Side-chain changes in a minibinder against an integral membrane protein

A lone tryptophan stands out in the binding site of this target, an integral membrane protein. It lies one helical turn from a lysine, on a surface that is largely nonpolar.

Target sequence: MNQEKFIKYLSWVATGMSVMMYVSYLPQIANNLSGMKGNPIQPLVAAINCTLWVTYGIGKKPRDLALATANFPGIIFGLVTFFTAL

Starting binder, 82 residues: SNEDAKKAVQRKTFTAIITMIQIVIDFYEMLVDELEEELKGYPDGDDKAEDIKIEIGILNVLIEFLENQKQEYEDELDEVNN

Modelled complex:
């Protein structure tokens, strides 16, 4: 396996772990909606950060779809966590 | 009652979670559709075509995982509604 193939494989493994990580945030959204609200600043910053990475991954040549795939859930989950924390 | 208020929060919570997961699934399905279209531009056996097939396969595994997670919350919502 050459270094280019290894790094690409690693990016998709990291993507899978990121998706699992964002799924693990779902109980926090449930807590926010039940009135046990967390700090809204971190989810907002995360959503902005993930938006930048998805935009970069899609706009890059060649496209980095692993990066876009890994960060897209963070946009959605970060925004909902932010608004439910207000 | 306290029980009715608790169920209302649970319904809103599970509905929101189900919707969020579906939005992510829809985005990944759009990526799969774009990759399937791109794949048509390469002959069978091309190295790029094989890379695209692997990416589609991984996205489909992620979609299946998310659909299973969504189903768990749909089951929870059904229990609240019954």
């Amino acid at each position: 396996m050459n270094q280019e193939k290894f790094i690409k494989y690693l990016s998709w493994v990291a993507t899978g772990m990121s998706v699992m990580m964002y799924v693990s945030y779902l109980p926090q959204i449930a807590n926010n909606l039940s009135g046990m609200k967390g700090n809204p600043i971190q989810p907002l910053v995360a959503a902005i950060n993930c938006t930048l990475w998805v935009t970069y991954g899609i706009g890059k040549k060649p496209r980095d779809l692993a990066l876009a795939t890994a960060n897209f859930p963070g946009i959605i989950f970060g925004l909902v966590t932010f608004f439910t924390a207000l | 009652s306290n029980e009715d208020a608790k169920k209302a929060v649970q319904r809103k919570t599970f509905t929101a979670i189900i919707t969020m997961i579906q939005i992510v699934i829809d985005f990944y399905e759009m990526l799969v559709d774009e990759l399937e279209e791109e794949l048509k531009g390469y002959p069978d056996g091309d190295d790029k075509a094989e890379d695209i097939k692997i990416e589609i396969g991984i996205l489909n595994v992620l979609i299946e995982f998310l659909e299973n997670q969504k189903q768990e919350y749909e089951d929870e919502l059904d229990e609240v509604n019954n």

Binder helix 1 runs past target L33, I76, F72 and L65, while helix 2 covers target K8, W12, V19 and V23. Every structure and effect on binding here comes from a model's assessment of a predicted interface, with nothing measured. Mutations are always in the binder and are made on the template, meaning the best design so far.

Design 1. A16→D with L62→K is expected to hurt binding badly. In the template, A16 grazes target L33, and L62 rests against target V19. The variant cannot be placed reliably. Putting charges beside nonpolar groups is a plausible cause, though either mutation could be responsible.

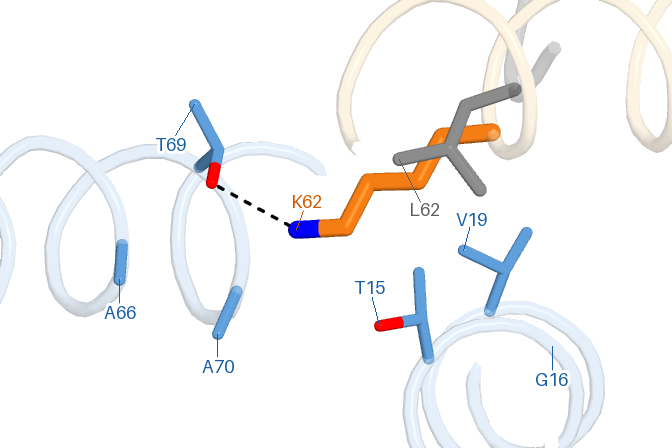
L62→K, with the old side chain in gray, the new one in orange, and target T15, G16, V19, A66, T69 and A70 in blue. Throughout, dashed lines are the polar contacts of just the one model drawn; the discussion ignores those that don't recur across predictions.

Design 2. F65→E, on helix 2, is expected to hurt. The phenyl ring covers target V19, M20 and V23, whereas glutamate keeps only M20, and binder V24 also loses target I76. A carboxylate is probably a poor cover for this greasy patch.

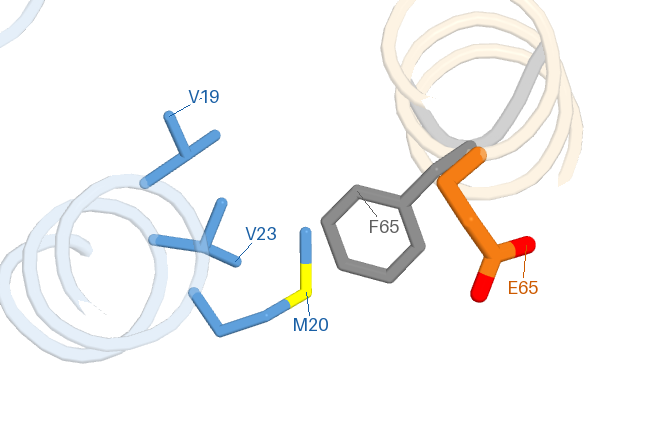
F65→E beside target V19, M20 and V23.

Design 3. Pairing A16→W with L31→Q is predicted to hurt. Tryptophan reaches target V80, where alanine only brushed target L33. L31 lightly touches target I58, L65 and T69, and glutamine retains just the touch on L65. These contacts do not show which mutation carries the cost.

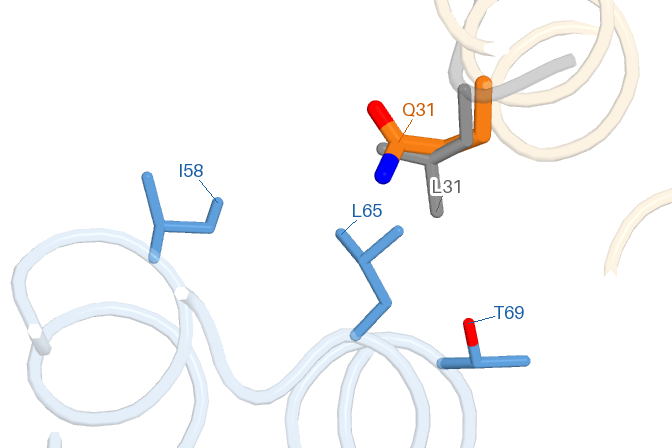
L31→Q near target I58, L65 and T69.

Design 4. F27→E, midway along helix 1, is expected to hurt. Glutamate still lies against target F72, but binder V24 loses target I76 and binder L59 loses target T69, while binder L31 gains target L65. Replacing a ring with a charge may unsettle how both helices sit.

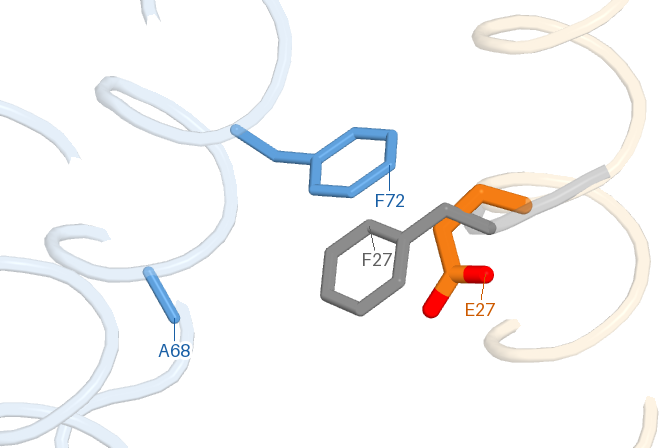
F27→E facing target A68 and F72.

Design 5. Y28→Q and E55→F together are expected to hurt greatly. Y28 hydrogen-bonds to the backbone of target T69 and presses on T69 and P73. E55 forms a salt bridge with target K8 and leans on W12. No dependable binding mode emerges for the variant, although phenylalanine could not keep that salt bridge in any arrangement.

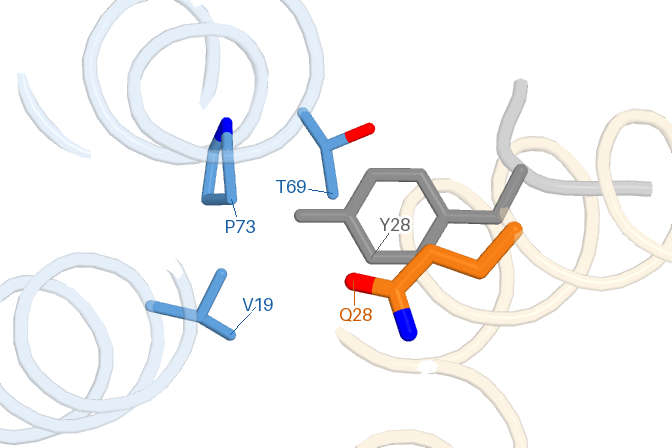
Y28→Q with target V19, T69 and P73.

Design 6. I23→Y plus L35→F is predicted to hurt. In the template, I23 meets target F72 and I76, and L35 meets target L65. The variant's placement is uncertain, so crowding by the larger rings on helix 1 is only a guess.

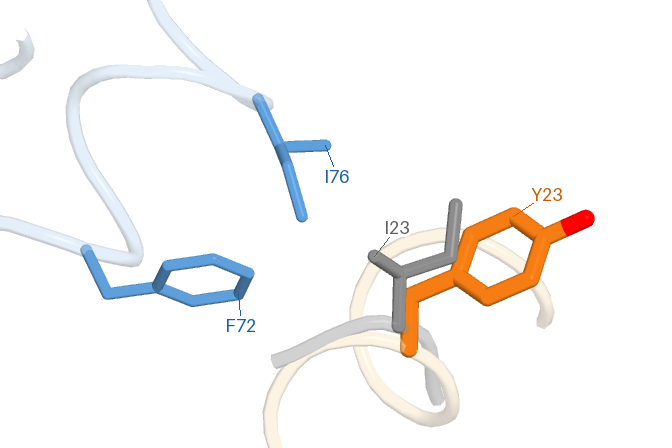
I23→Y next to target F72 and I76.

Design 7. Combining T13→V with L35→W is expected to hurt severely. T13 sits against target A30 and L33, and L35 against target L65, but the new contacts cannot be trusted. Valine is about the size of threonine, which makes the bulky tryptophan the likelier culprit, though neither is tested alone.

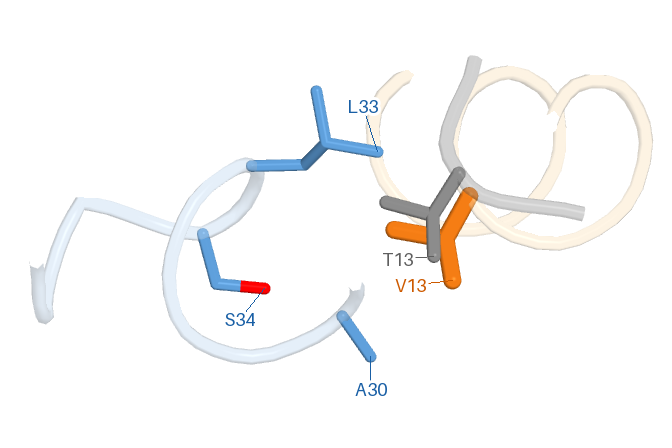
T13→V by target A30, L33 and S34.

Design 8. L59→F and L62→A, both on helix 2, are expected to hurt a great deal. The leucines contact target T69 and V19, respectively, and the model finds no convincing fit for the variant. Adding bulk at one turn and removing it at the next may spoil the match between the surfaces.

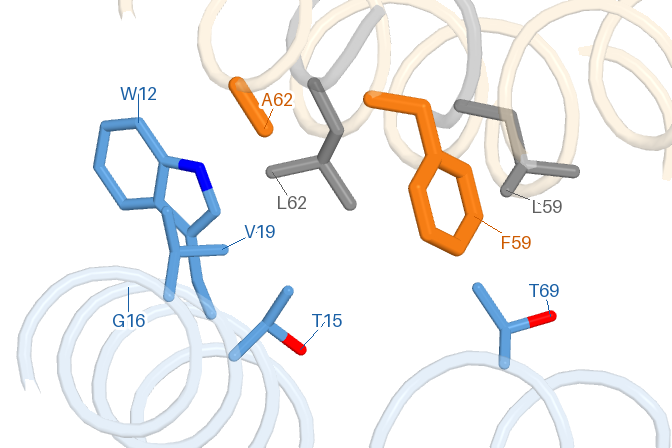
L59→F and L62→A among target W12, T15, G16, V19 and T69.

Design 9. T13→W is expected to hurt. Tryptophan keeps threonine's partners, target A30 and L33, and adds target L26 and I29. However, binder V9 loses target S34 and distant binder F65 loses target V19. The large ring seems to gain its local contacts by shifting the rest of the binder.

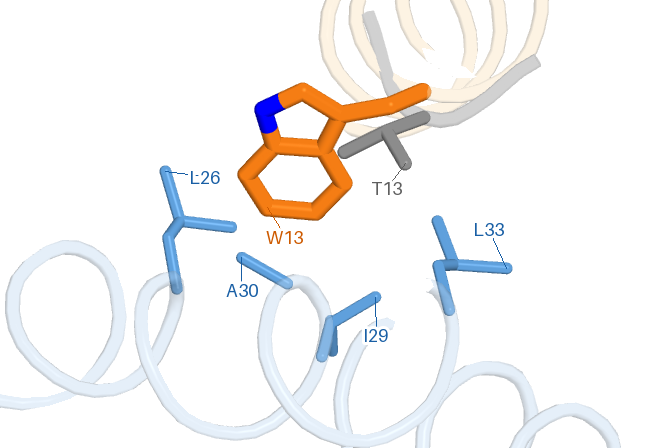
T13→W against target L26, I29, A30 and L33.

Design 10. F27→R with L35→M is predicted to hurt. Arginine stays on target F72, while methionine loses leucine's contact with target L65 and finds no steady replacement. Binder E34 gives up its salt bridge to target R63 and binder L59 leaves target T69, although binder Y28 gains target V19. The hold around target R63 and L65 appears to loosen.

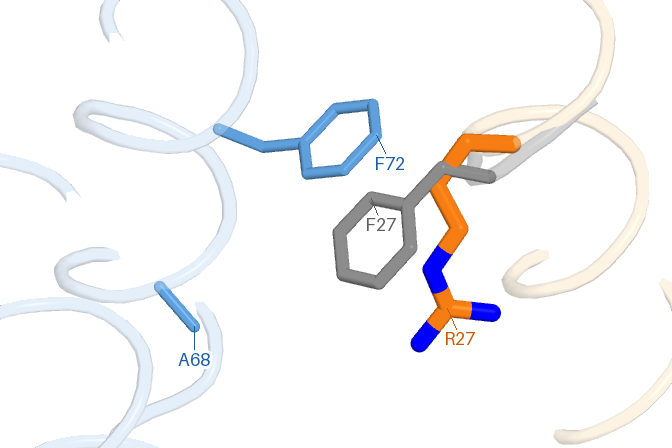
F27→R beside target A68 and F72.

Design 11. Together, V24→Y and E55→I are expected to hurt sharply. V24 nestles among target F72, P73 and I76, and E55 pairs with target K8 while touching W12. The resulting complex is too uncertain to read. Tyrosine may overfill valine's space, and isoleucine offers the lysine no countercharge.

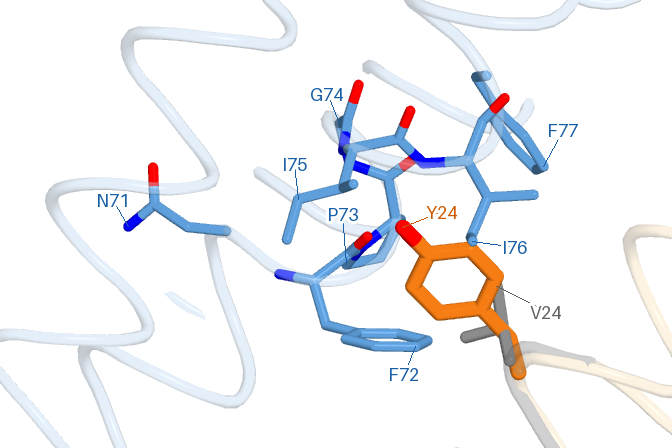
V24→Y laid onto the earlier design's pose, with target N71, F72, P73, G74, I75, I76 and F77.

Design 12. Y28→I plus F65→P is expected to hurt. The pair removes the hydroxyl that bonds to the backbone of target T69, along with the ring covering target V19, M20 and V23. Proline may also distort helix 2, but the model gives no firm arrangement in which to check this.

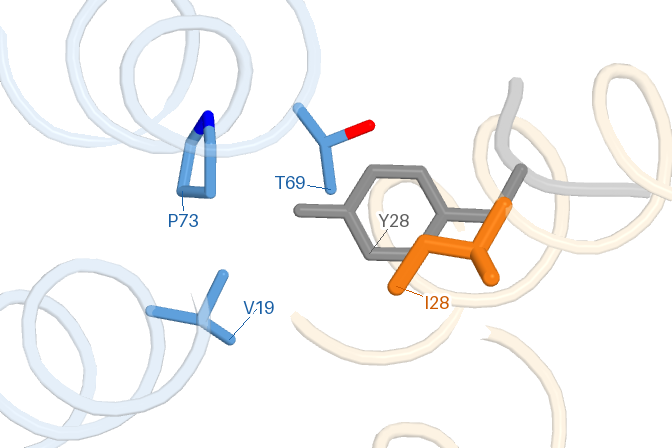
Y28→I near target V19, T69 and P73.

Design 13. E55→D with F65→Y is expected to help, and this design becomes the template. Aspartate keeps the salt bridge to target K8 and the contact with W12, and adds a hydrogen bond to that tryptophan. Tyrosine covers target V19, M20 and V23 as phenylalanine did, though binder L62 loses V19. The shorter acid may be better placed to engage both partners, but its share of the gain is not isolated.

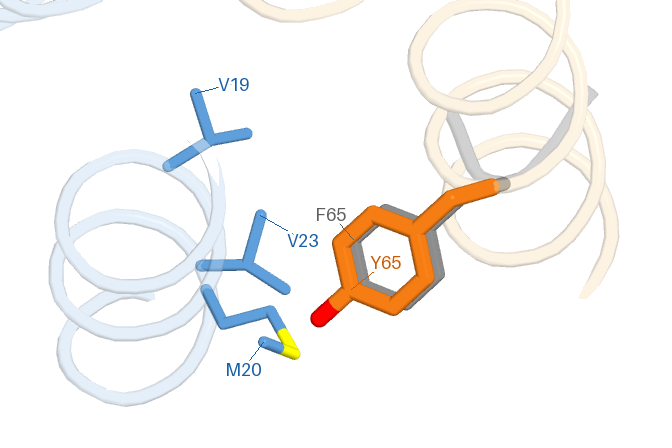
F65→Y over target V19, M20 and V23.

Design 14. M20→A and F27→W together are expected to help greatly, and both pass into the template. Methionine spans target I76, F77 and V80, while alanine touches only F77. Tryptophan extends position 27 from target F72 to V54 and A68 as well. Binder I17 gains target I29 and binder I21 gains target F77, as binder I23 leaves F72. The smaller residue may let helix 1 settle while the larger fills spare room.

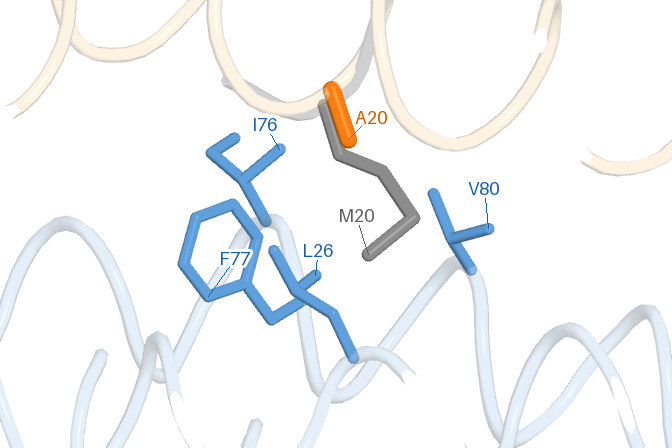
M20→A amid target L26, I76, F77 and V80.

Design 15. T13→Q is expected to make little difference, so the template stands. Threonine now contacts only target A30. Glutamine keeps that contact, hydrogen-bonds to the same residue's backbone and reaches target L33. The cost of ordering a flexible polar side chain may offset these additions.

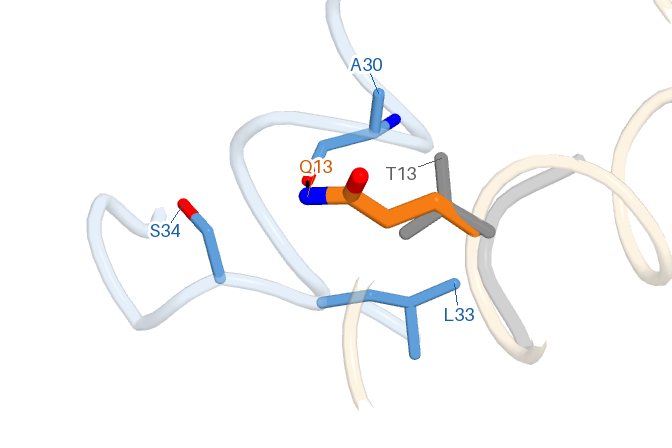
T13→Q alongside target A30, L33 and S34.

Design 16. With I21→W and I23→L, predicted binding stays about level, and neither is kept. Tryptophan holds target F77 but drops isoleucine's contact with target L26, while leucine preserves the contact with target I76. Binder I17, V24 and Y65 lose target I29, F77 and V19, respectively. The contacts do not explain why these losses are tolerated.

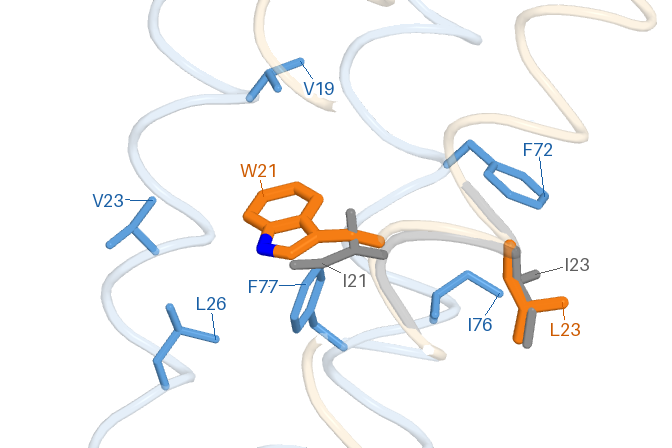
I21→W and I23→L with target V19, V23, L26, F72, I76 and F77.

Design 17. W27→Y plus Q69→V is expected neither to help nor to hurt, leaving the template unchanged. Tyrosine retains target F72 without reaching V54 or A68, and binder I23 regains F72. Valine meets target V23 as glutamine did. Tryptophan's extra reach therefore seems dispensable, at least in this pairing.

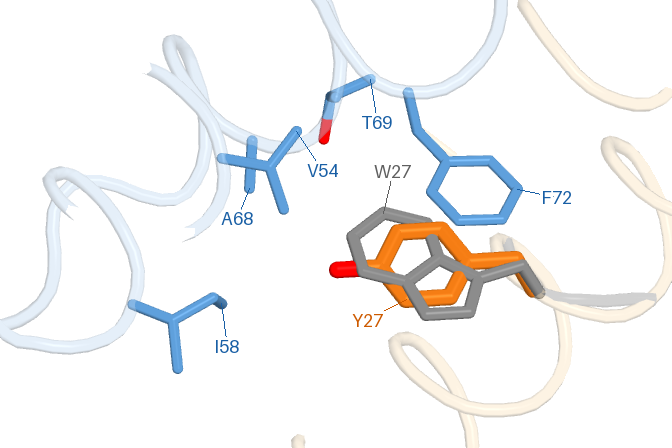
W27→Y among target V54, I58, A68, T69 and F72.

Design 18. A16→I is expected to help, and it joins the template. Alanine hardly reaches target L33, whereas isoleucine sits firmly against it. A medium-sized nonpolar side chain probably closes the gap. That fits the poorer showing of aspartate and tryptophan here, although each came with a second mutation.

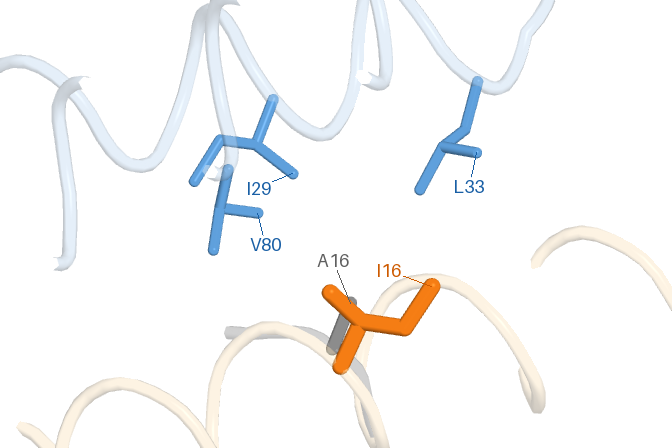
A16→I near target I29, L33 and V80.

The best design overall is design 18, which carries A16→I, M20→A, F27→W, E55→D and F65→Y. Its interface is modelled with confidence, and it is predicted to bind far better than the start.

Final sequence: SNEDAKKAVQRKTFTIIITAIQIVIDWYEMLVDELEEELKGYPDGDDKAEDIKIDIGILNVLIEYLENQKQEYEDELDEVNN

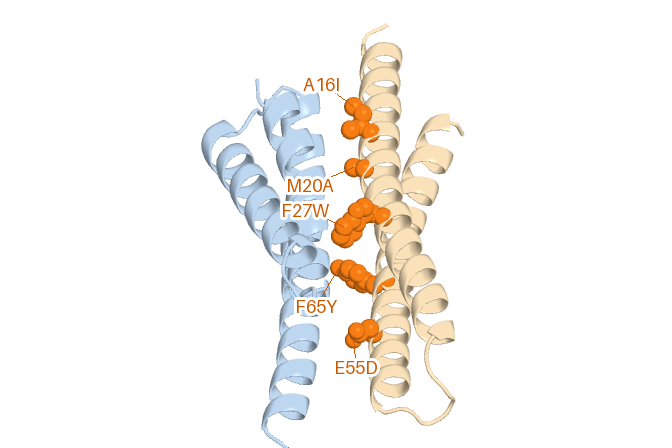
The whole final complex, with the target in pale blue, the binder in pale orange and side chains that differ from the start as orange spheres.

Against this target, the predictions favor a broad nonpolar face with a few polar anchors. On binder helix 1, that means isoleucine at 16 for target L33, and alanine at 20 combined with an aromatic ring at 27, facing target F77 and F72. On helix 2, they favor a ring at 65 over target V19, M20 and V23, and an acid at 55, aspartate in the best design, beside target K8 and W12. Binder E34 and D51 supply further salt bridges to target R63 and K8.

The predictions also favor keeping binder V24, Y28 with its hydrogen bond to the target backbone, and the leucines at 35, 59 and 62, although that evidence comes entirely from paired mutations. They disfavor charges against the nonpolar patches, most clearly at binder 27 and 65, and bulk that gains local contacts while losing others, as tryptophan does at binder 13.